# Side-chain swaps in a minibinder against a DUF1653 domain-containing protein

Target, a DUF1653 domain-containing protein: MNVLQEDRSMQLQPGLYRHYKGPQYRVFSVARHSETEEEVVFYQALYGDFGMWVRPLSMFLESVEVDGEHVPRFALVEAEPSLFSRT

Starting minibinder: NEGEEEVEEVEVDAETKEFEAKDEDVAIAVRAVVKMALMLVTEPVDVIRIRATRRGKRFTLDVSFYRGGEVVDKFYFKISKEMAEIIAAQ

Folding the sequences together gives this model.
Amino acid sequence: MNVLQEDRSMQLQPGLYRHYKGPQYRVFSVARHSETEEEVVFYQALYGDFGMWVRPLSMFLESVEVDGEHVPRFALVEAEPSLFSRT
Amino acid sequence: NEGEEEVEEVEVDAETKEFEAKDEDVAIAVRAVVKMALMLVTEPVDVIRIRATRRGKRFTLDVSFYRGGEVVDKFYFKISKEMAEIIAAQ
Repeated sequence: MNVLQEDRSMQLQPGLYRHYKGPQYRVFSVARHSETEEEVVFYQALYGDFGMWVRPLSMFLESVEVDGEHVPRFALVEAEPSLFSRT
Repeated sequence: NEGEEEVEEVEVDAETKEFEAKDEDVAIAVRAVVKMALMLVTEPVDVIRIRATRRGKRFTLDVSFYRGGEVVDKFYFKISKEMAEIIAAQ
């Protein structure tokens, strides 16, 4: 039984991600609003002033169309230790 | 430590961000989560109450924002000790 399949919210792997336009970001955490159940992702730009951002999880997980191909907006490059058990 | 949870409730002054925590790892997690949670606040708050549940190196934090004794927003965070240390150091 894979318990993680029953709770897909909060399953974003923290770690290093690459935006489809090239820049890299570090994902730290997902938060859930108690009333609306909206989930947001906290991440940091690894360029410029290294600013912290918060965006809807659904937007972070979107695919975008580039030259007729669907690619993830943010693709995992290197995982940090997971918040979730794998065994 | 399997099946054992350590729970600590922490009250944070939203202006000064001062608080007291018994567990040093809880203190780190609270500092990190306060930084993140304040990015979500859209109205004035004076107190942040956090119920931190620790299982080893993993934390679950239930965050409630207050203004004048009333809850104005609530969020739920999951964070590892490693990620909390990175955020708290910034």

All structures and binding effects here are computed, and none is measured.

## Helix 1 and the strands

The first mutant is L40K, in helix 1 of the binder, where the leucine packs against target V40, F42 and V54. Compared with the template (the best design so far, here the starting one), it is predicted to bind more loosely and is set aside. The model finds no reliable placement for it. A charged lysine probably sits poorly among three nonpolar side chains.

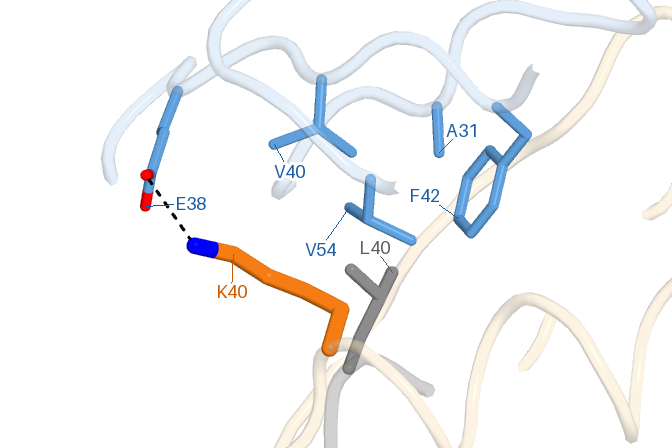
L40K beside target V40, F42 and V54, with the old side chain in gray, the new one in orange and target residues in blue. Only one of the repeated predictions is pictured each time, with dashes for its possible hydrogen bonds; only those that persist from model to model count as bonds in the text.

F75I changes a ring on binder strand 4 that rests against target H33. With this swap, the predicted hold on the target loosens, and the template stays. The pose is again uncertain, but a short, branched isoleucine may be unable to replace a flat ring against histidine.

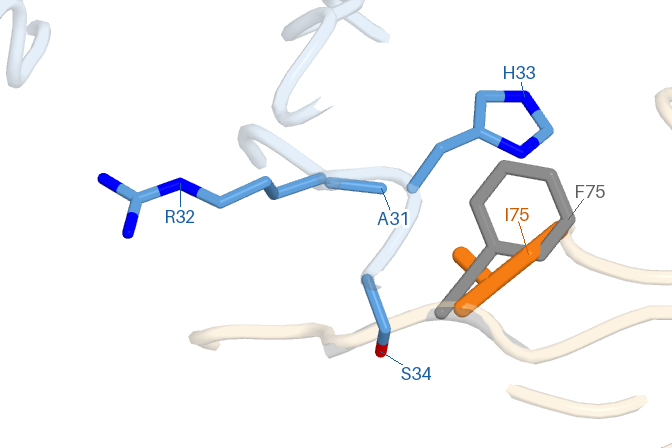
F75I with target A31, R32, H33 and S34.

R58Q, on binder strand 3, replaces an arginine that leans on target L83. Predicted binding is about the same, and the swap is not kept. The glutamine makes no lasting contact with the target, so the original one appears dispensable.

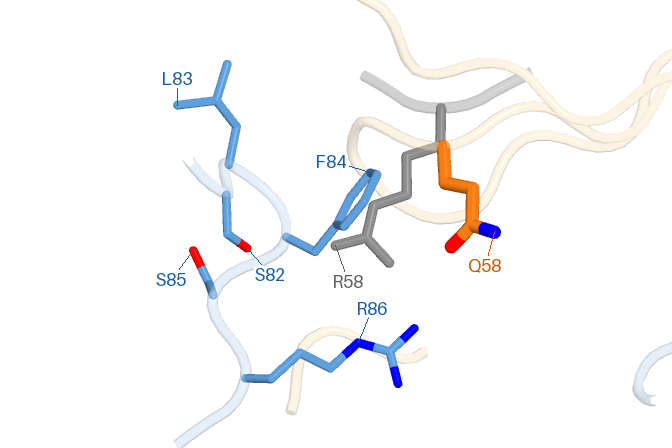
R58Q with target S82, L83 and F84.

## Strand 4

F77Y/K78H alters two neighbors. Binder F77 packs on target A31 and F42, while binder K78 touches target M10 and hydrogen-bonds to S29 through the backbone. The pair produces much looser predicted binding and is dropped. No dependable pose emerges, and the two swaps cannot be separated, though a hydroxyl in the nonpolar site of F77 is one plausible cost.

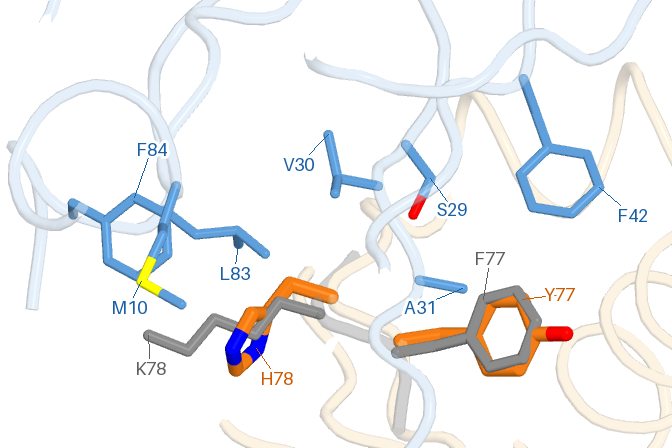
F77Y/K78H with target M10, S29, A31 and F42.

F75Y adds a hydroxyl to the binder ring lying against target H33. The modelled hold tightens greatly, and this mutant becomes the template. The tyrosine packs on target R32 as well as H33, although binder L40 loses touch with target V40. Taken with F75I, this suggests a site that favors an aromatic ring, with the polar tip suiting its polar neighbors. No new hydrogen bond appears to explain the size of the gain.

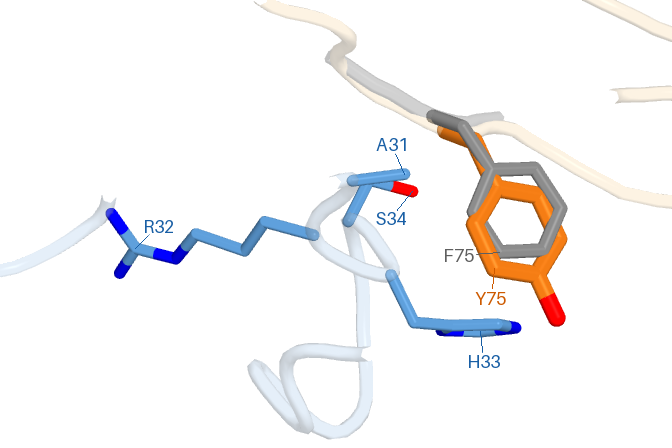
F75Y with target A31, R32, H33 and S34.

Next is F77Y/K78L. In the template, F77 covers target A31 and F42, and K78 touches target M10 and makes backbone bonds to S29 and V30. Predicted binding is greatly diminished, so neither swap stays. Y77 keeps both partners and L78 adds target F84, but the V30 bond disappears, as does one from binder K74 to target S34. The strand pairing seems disturbed. F77Y, common to both double mutants, is a suspect but is not tested alone.

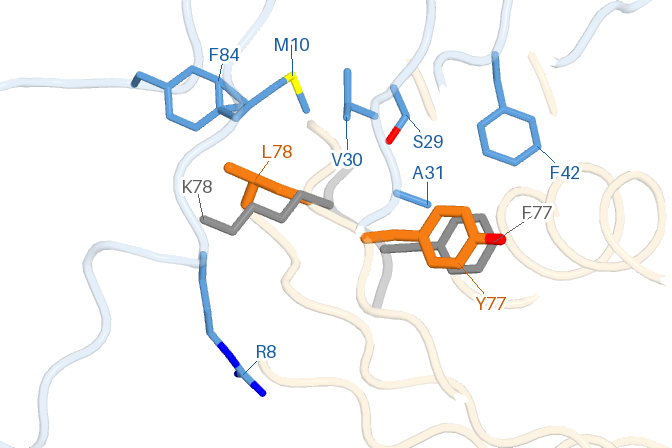
F77Y/K78L with target M10, S29, V30, A31, F42 and F84.

## Helix 2

M83W enlarges a binder residue that packs on target R26, F28 and E80. It produces far looser predicted binding, and methionine is retained. The tryptophan trades target E80 for P14 and L83, while binder I86 comes off target F28 and binder K74 loses a bond to target S34. The rigid indole probably crowds a space that a flexible methionine fits, shifting contacts elsewhere.

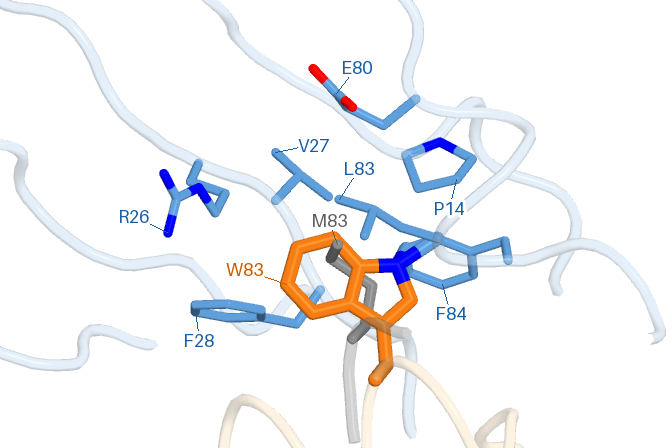
M83W with target P14, R26, F28, E80 and L83.

I87V trims one carbon from a binder side chain touching target F28 and M52. The predicted hold tightens, and V87 joins Y75 in the template. Valine has the same two partners, so the contacts do not explain the gain. The smaller group may simply settle more easily against them.

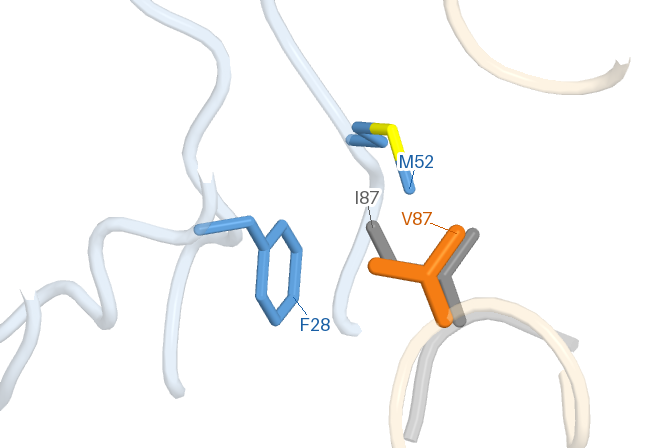
I87V with target F28 and M52.

## Strand 4 and its surroundings

In F65Y/Y76E, the first position, on binder strand 3, has no stable target contact, and the second pairs its backbone with target R32. Predicted binding is enhanced, and both swaps enter the template. E76 keeps the backbone bond and adds a salt bridge to R32, while Y65 still makes no stable contact. Binder L40 regains target V40 and Y75 reaches target A31, though binder D73 stops packing on H33. The charge pair is an attractive explanation, but neither swap is tested separately.

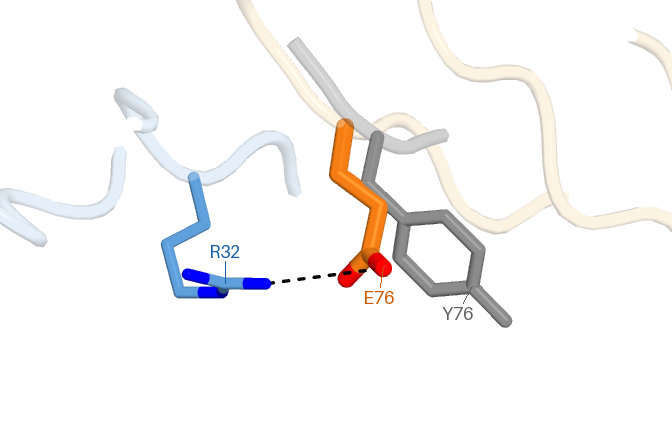
Y76E with target R32.

K78Y changes a binder residue now engaged only through backbone bonds to target S29 and V30. It produces roughly equivalent predicted binding and is not adopted. The tyrosine keeps both bonds and adds a hydrogen bond to target R32, with no evident benefit. The main chain seems to do the work here.

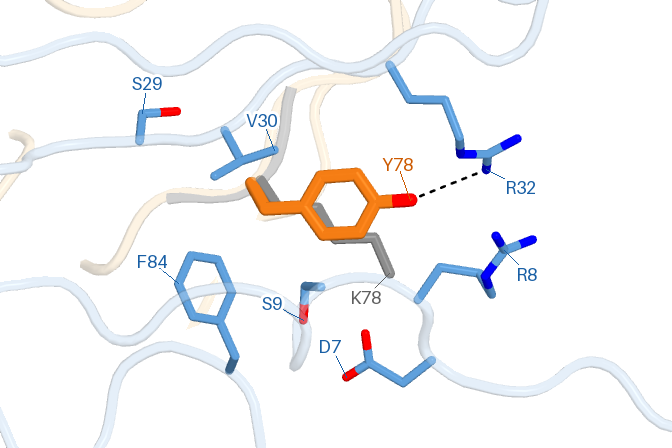
K78Y with target S29, V30 and R32.

L40H/V87R involves both binder helices: L40 packs on target V40 and F42, and V87 on target F28 and M52. The predicted hold loosens sharply, leaving the template as it is. The mutant cannot be placed with any certainty. Both swaps bring polar groups to nonpolar patches, so either or both could be responsible.

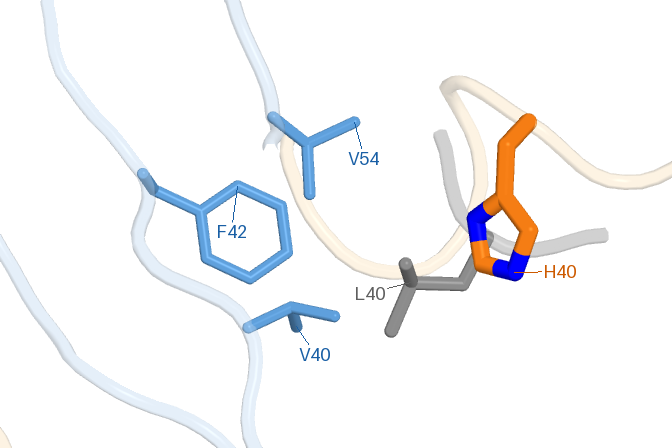
L40H with target V40, F42 and V54, the mutant laid onto the earlier design's pose.

D73Y/F77L replaces a binder aspartate that hydrogen-bonds to target H33 and the ring that sits on target A31 and F42. Computed binding is greatly diminished, and the pair is discarded. Y73 has no lasting contact, whereas L77 keeps both partners. Binder M36 leaves target S29, and binder K78 loses its bond to target V30. The missing H33 bond and the smaller residue at 77 may each contribute.

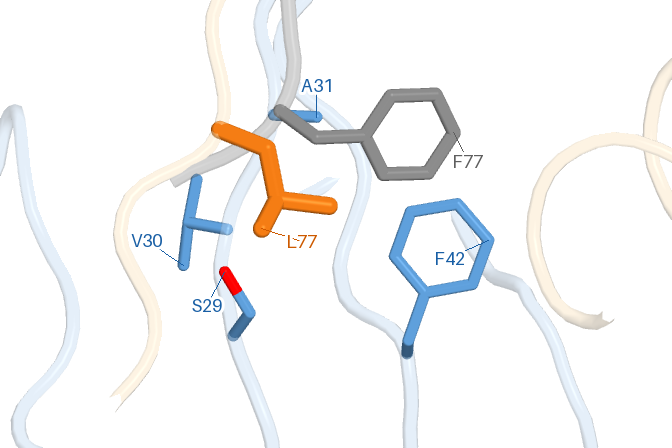
F77L with target S29, V30, A31 and F42.

K78E/E85A reverses the charge at a binder position backbone-bonded to target S29 and V30, and shortens a helix 2 residue with no regular target contact. It produces about equivalent predicted binding, so the template stands. E78 preserves both bonds and touches target M10, while A85 adds no contact. As with K78Y, position 78 looks tolerant while its backbone stays paired.

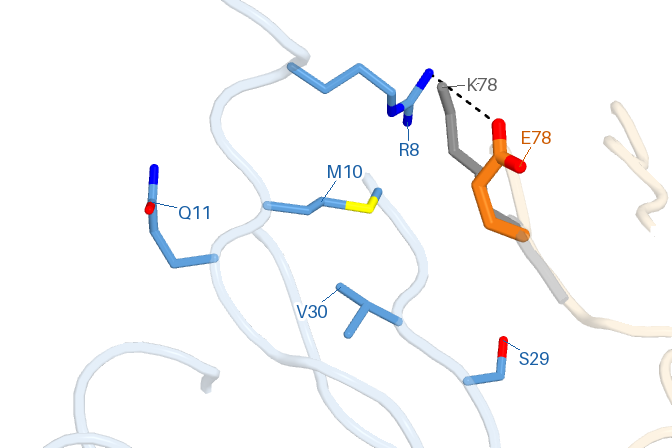
K78E with target M10, S29 and V30.

L40A/F77M changes two binder residues that share target F42, with L40 also touching target V40 and F77 touching A31. The modelled hold loosens greatly, and both swaps are dropped. A40 reaches only F42, and M77 keeps the ring's partners. Binder K78 loses its bond to target V30, and binder I79 leaves target S29. New packing by binder D73 on target H33 and binder Q90 on target M52 does not compensate. The two swaps together probably leave the surface around F42 underfilled.

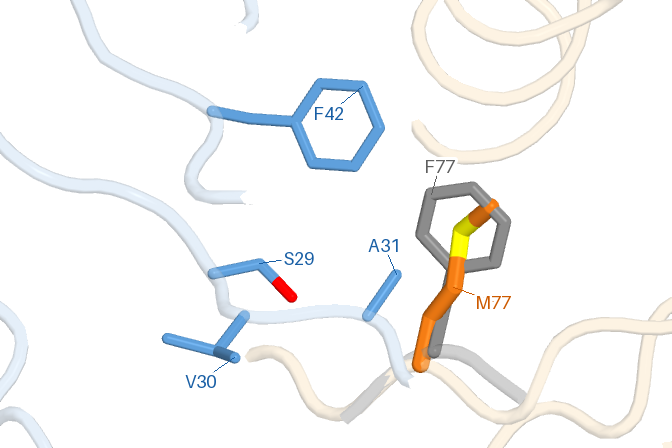
F77M with target S29, V30, A31 and F42.

## The rim of the interface

S80T adds a methyl to a binder serine that hydrogen-bonds to target E80. Predicted binding is essentially preserved, and serine stays. The threonine only grazes target P14 and E80, while binder M83 gains contact with P14. Either the hydrogen bond matters little or the new packing offsets its loss.

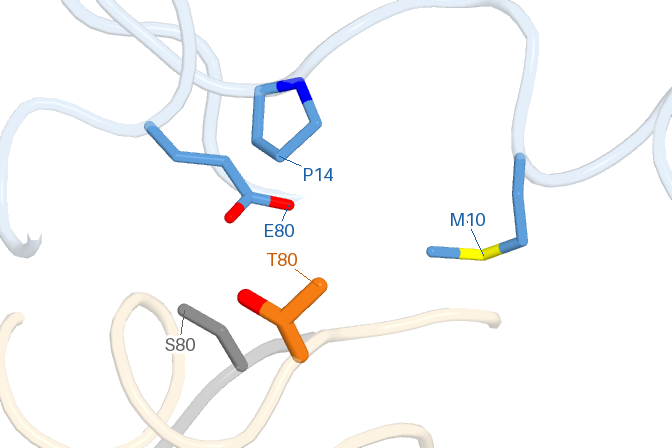
S80T with target P14 and E80.

K57R sits in a binder loop that just brushes target S82. It produces about the same predicted binding and is not carried forward. Arginine makes the same glancing contact, so the choice between these two positive side chains seems unimportant.

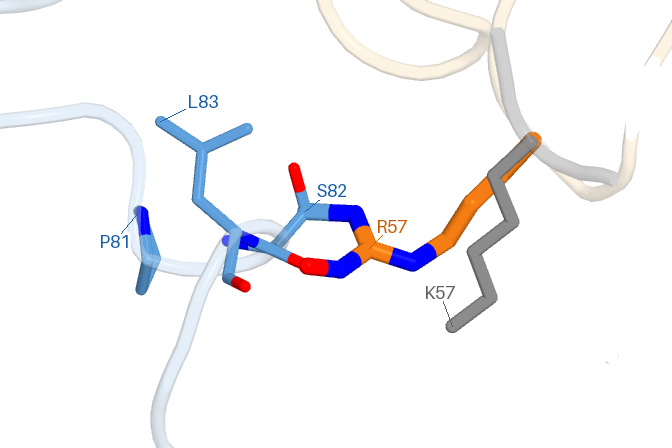
K57R with target P81, S82 and L83.

## Around target A31 and F42

F77L now appears alone, replacing the binder ring on target A31 and F42. The predicted hold loosens, and phenylalanine stays. Leucine keeps both partners and adds target S29, and binder D73 packs on target H33. Yet binder M36 again leaves S29 and binder K78 again loses its V30 bond, suggesting that the ring helps seat the strand. The drop is smaller than with D73Y/F77L on the same template, which implies that D73Y carries a cost of its own.

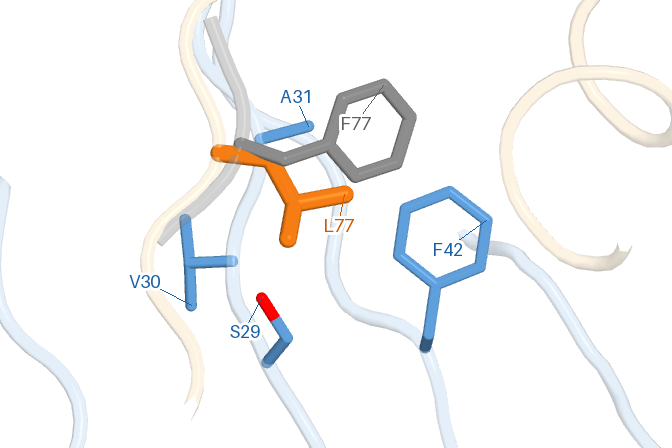
F77L with target S29, V30, A31 and F42.

L40M/Y75F changes the binder leucine on target V40 and F42, and removes the hydroxyl from the binder ring on target A31, R32 and H33. Predicted binding is diminished, so the template is unchanged. M40 exchanges V40 for target V54, and F75 loses A31. The decline fits the earlier gain from F75Y, but the share due to L40M is unknown.

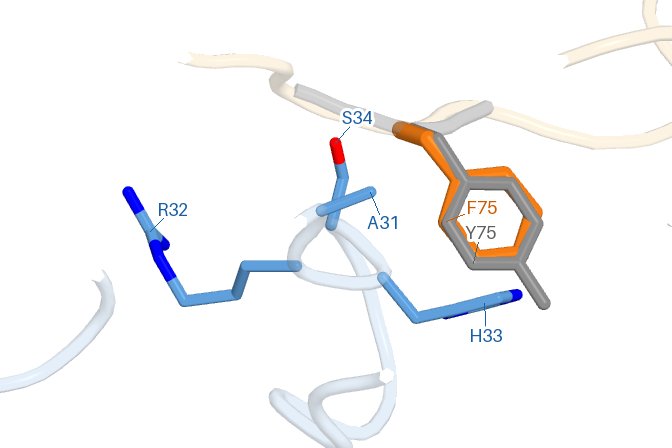
Y75F with target A31, R32, H33 and S34.

## The resulting design and what the target favors

The best design carries F65Y/F75Y/Y76E/I87V. It has a confidently modelled interface and is predicted to bind far better than the starting one.

Its sequence: NEGEEEVEEVEVDAETKEFEAKDEDVAIAVRAVVKMALMLVTEPVDVIRIRATRRGKRFTLDVSYYRGGEVVDKYEFKISKEMAEIVAAQ

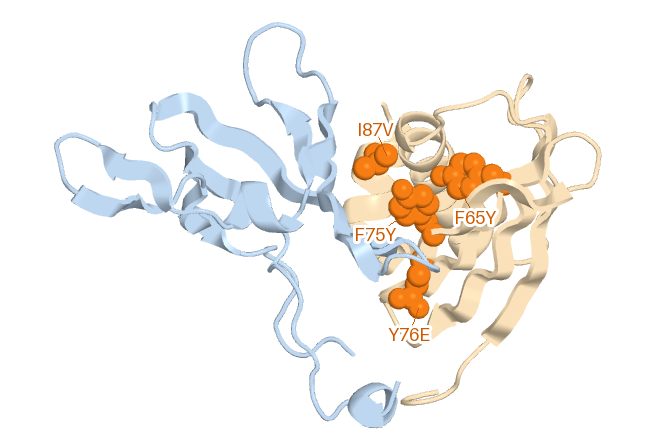
The whole final complex, with the target in pale blue, the binder in pale orange and the side chains that differ from the start as orange spheres.

The predictions favor a binder strand paired along target S29 to S34, through the backbones of binder positions 74, 76 and 78. On that strand they favor tyrosine at 75 against target R32 and H33, phenylalanine at 77 against target A31 and F42, and aspartate at 73 bonded to H33. Glutamate at 76 complements target R32, although its benefit is seen only together with F65Y.

Beside the strand, they favor nonpolar side chains of moderate size. Binder L40, with the untested M36 and M39, covers the patch around target F42, while binder M83 and the compact V87 meet target F28. Binder positions 57, 58, 78, 80 and 85 tolerate some change.

The predictions argue against lysine at 40, isoleucine at 75, leucine at 77 and tryptophan at 83. Other replacements at 40 and 77, and arginine at 87, also fare poorly, though only as parts of pairs. Extra contacts are not expected to help when they come at the expense of the backbone pairing.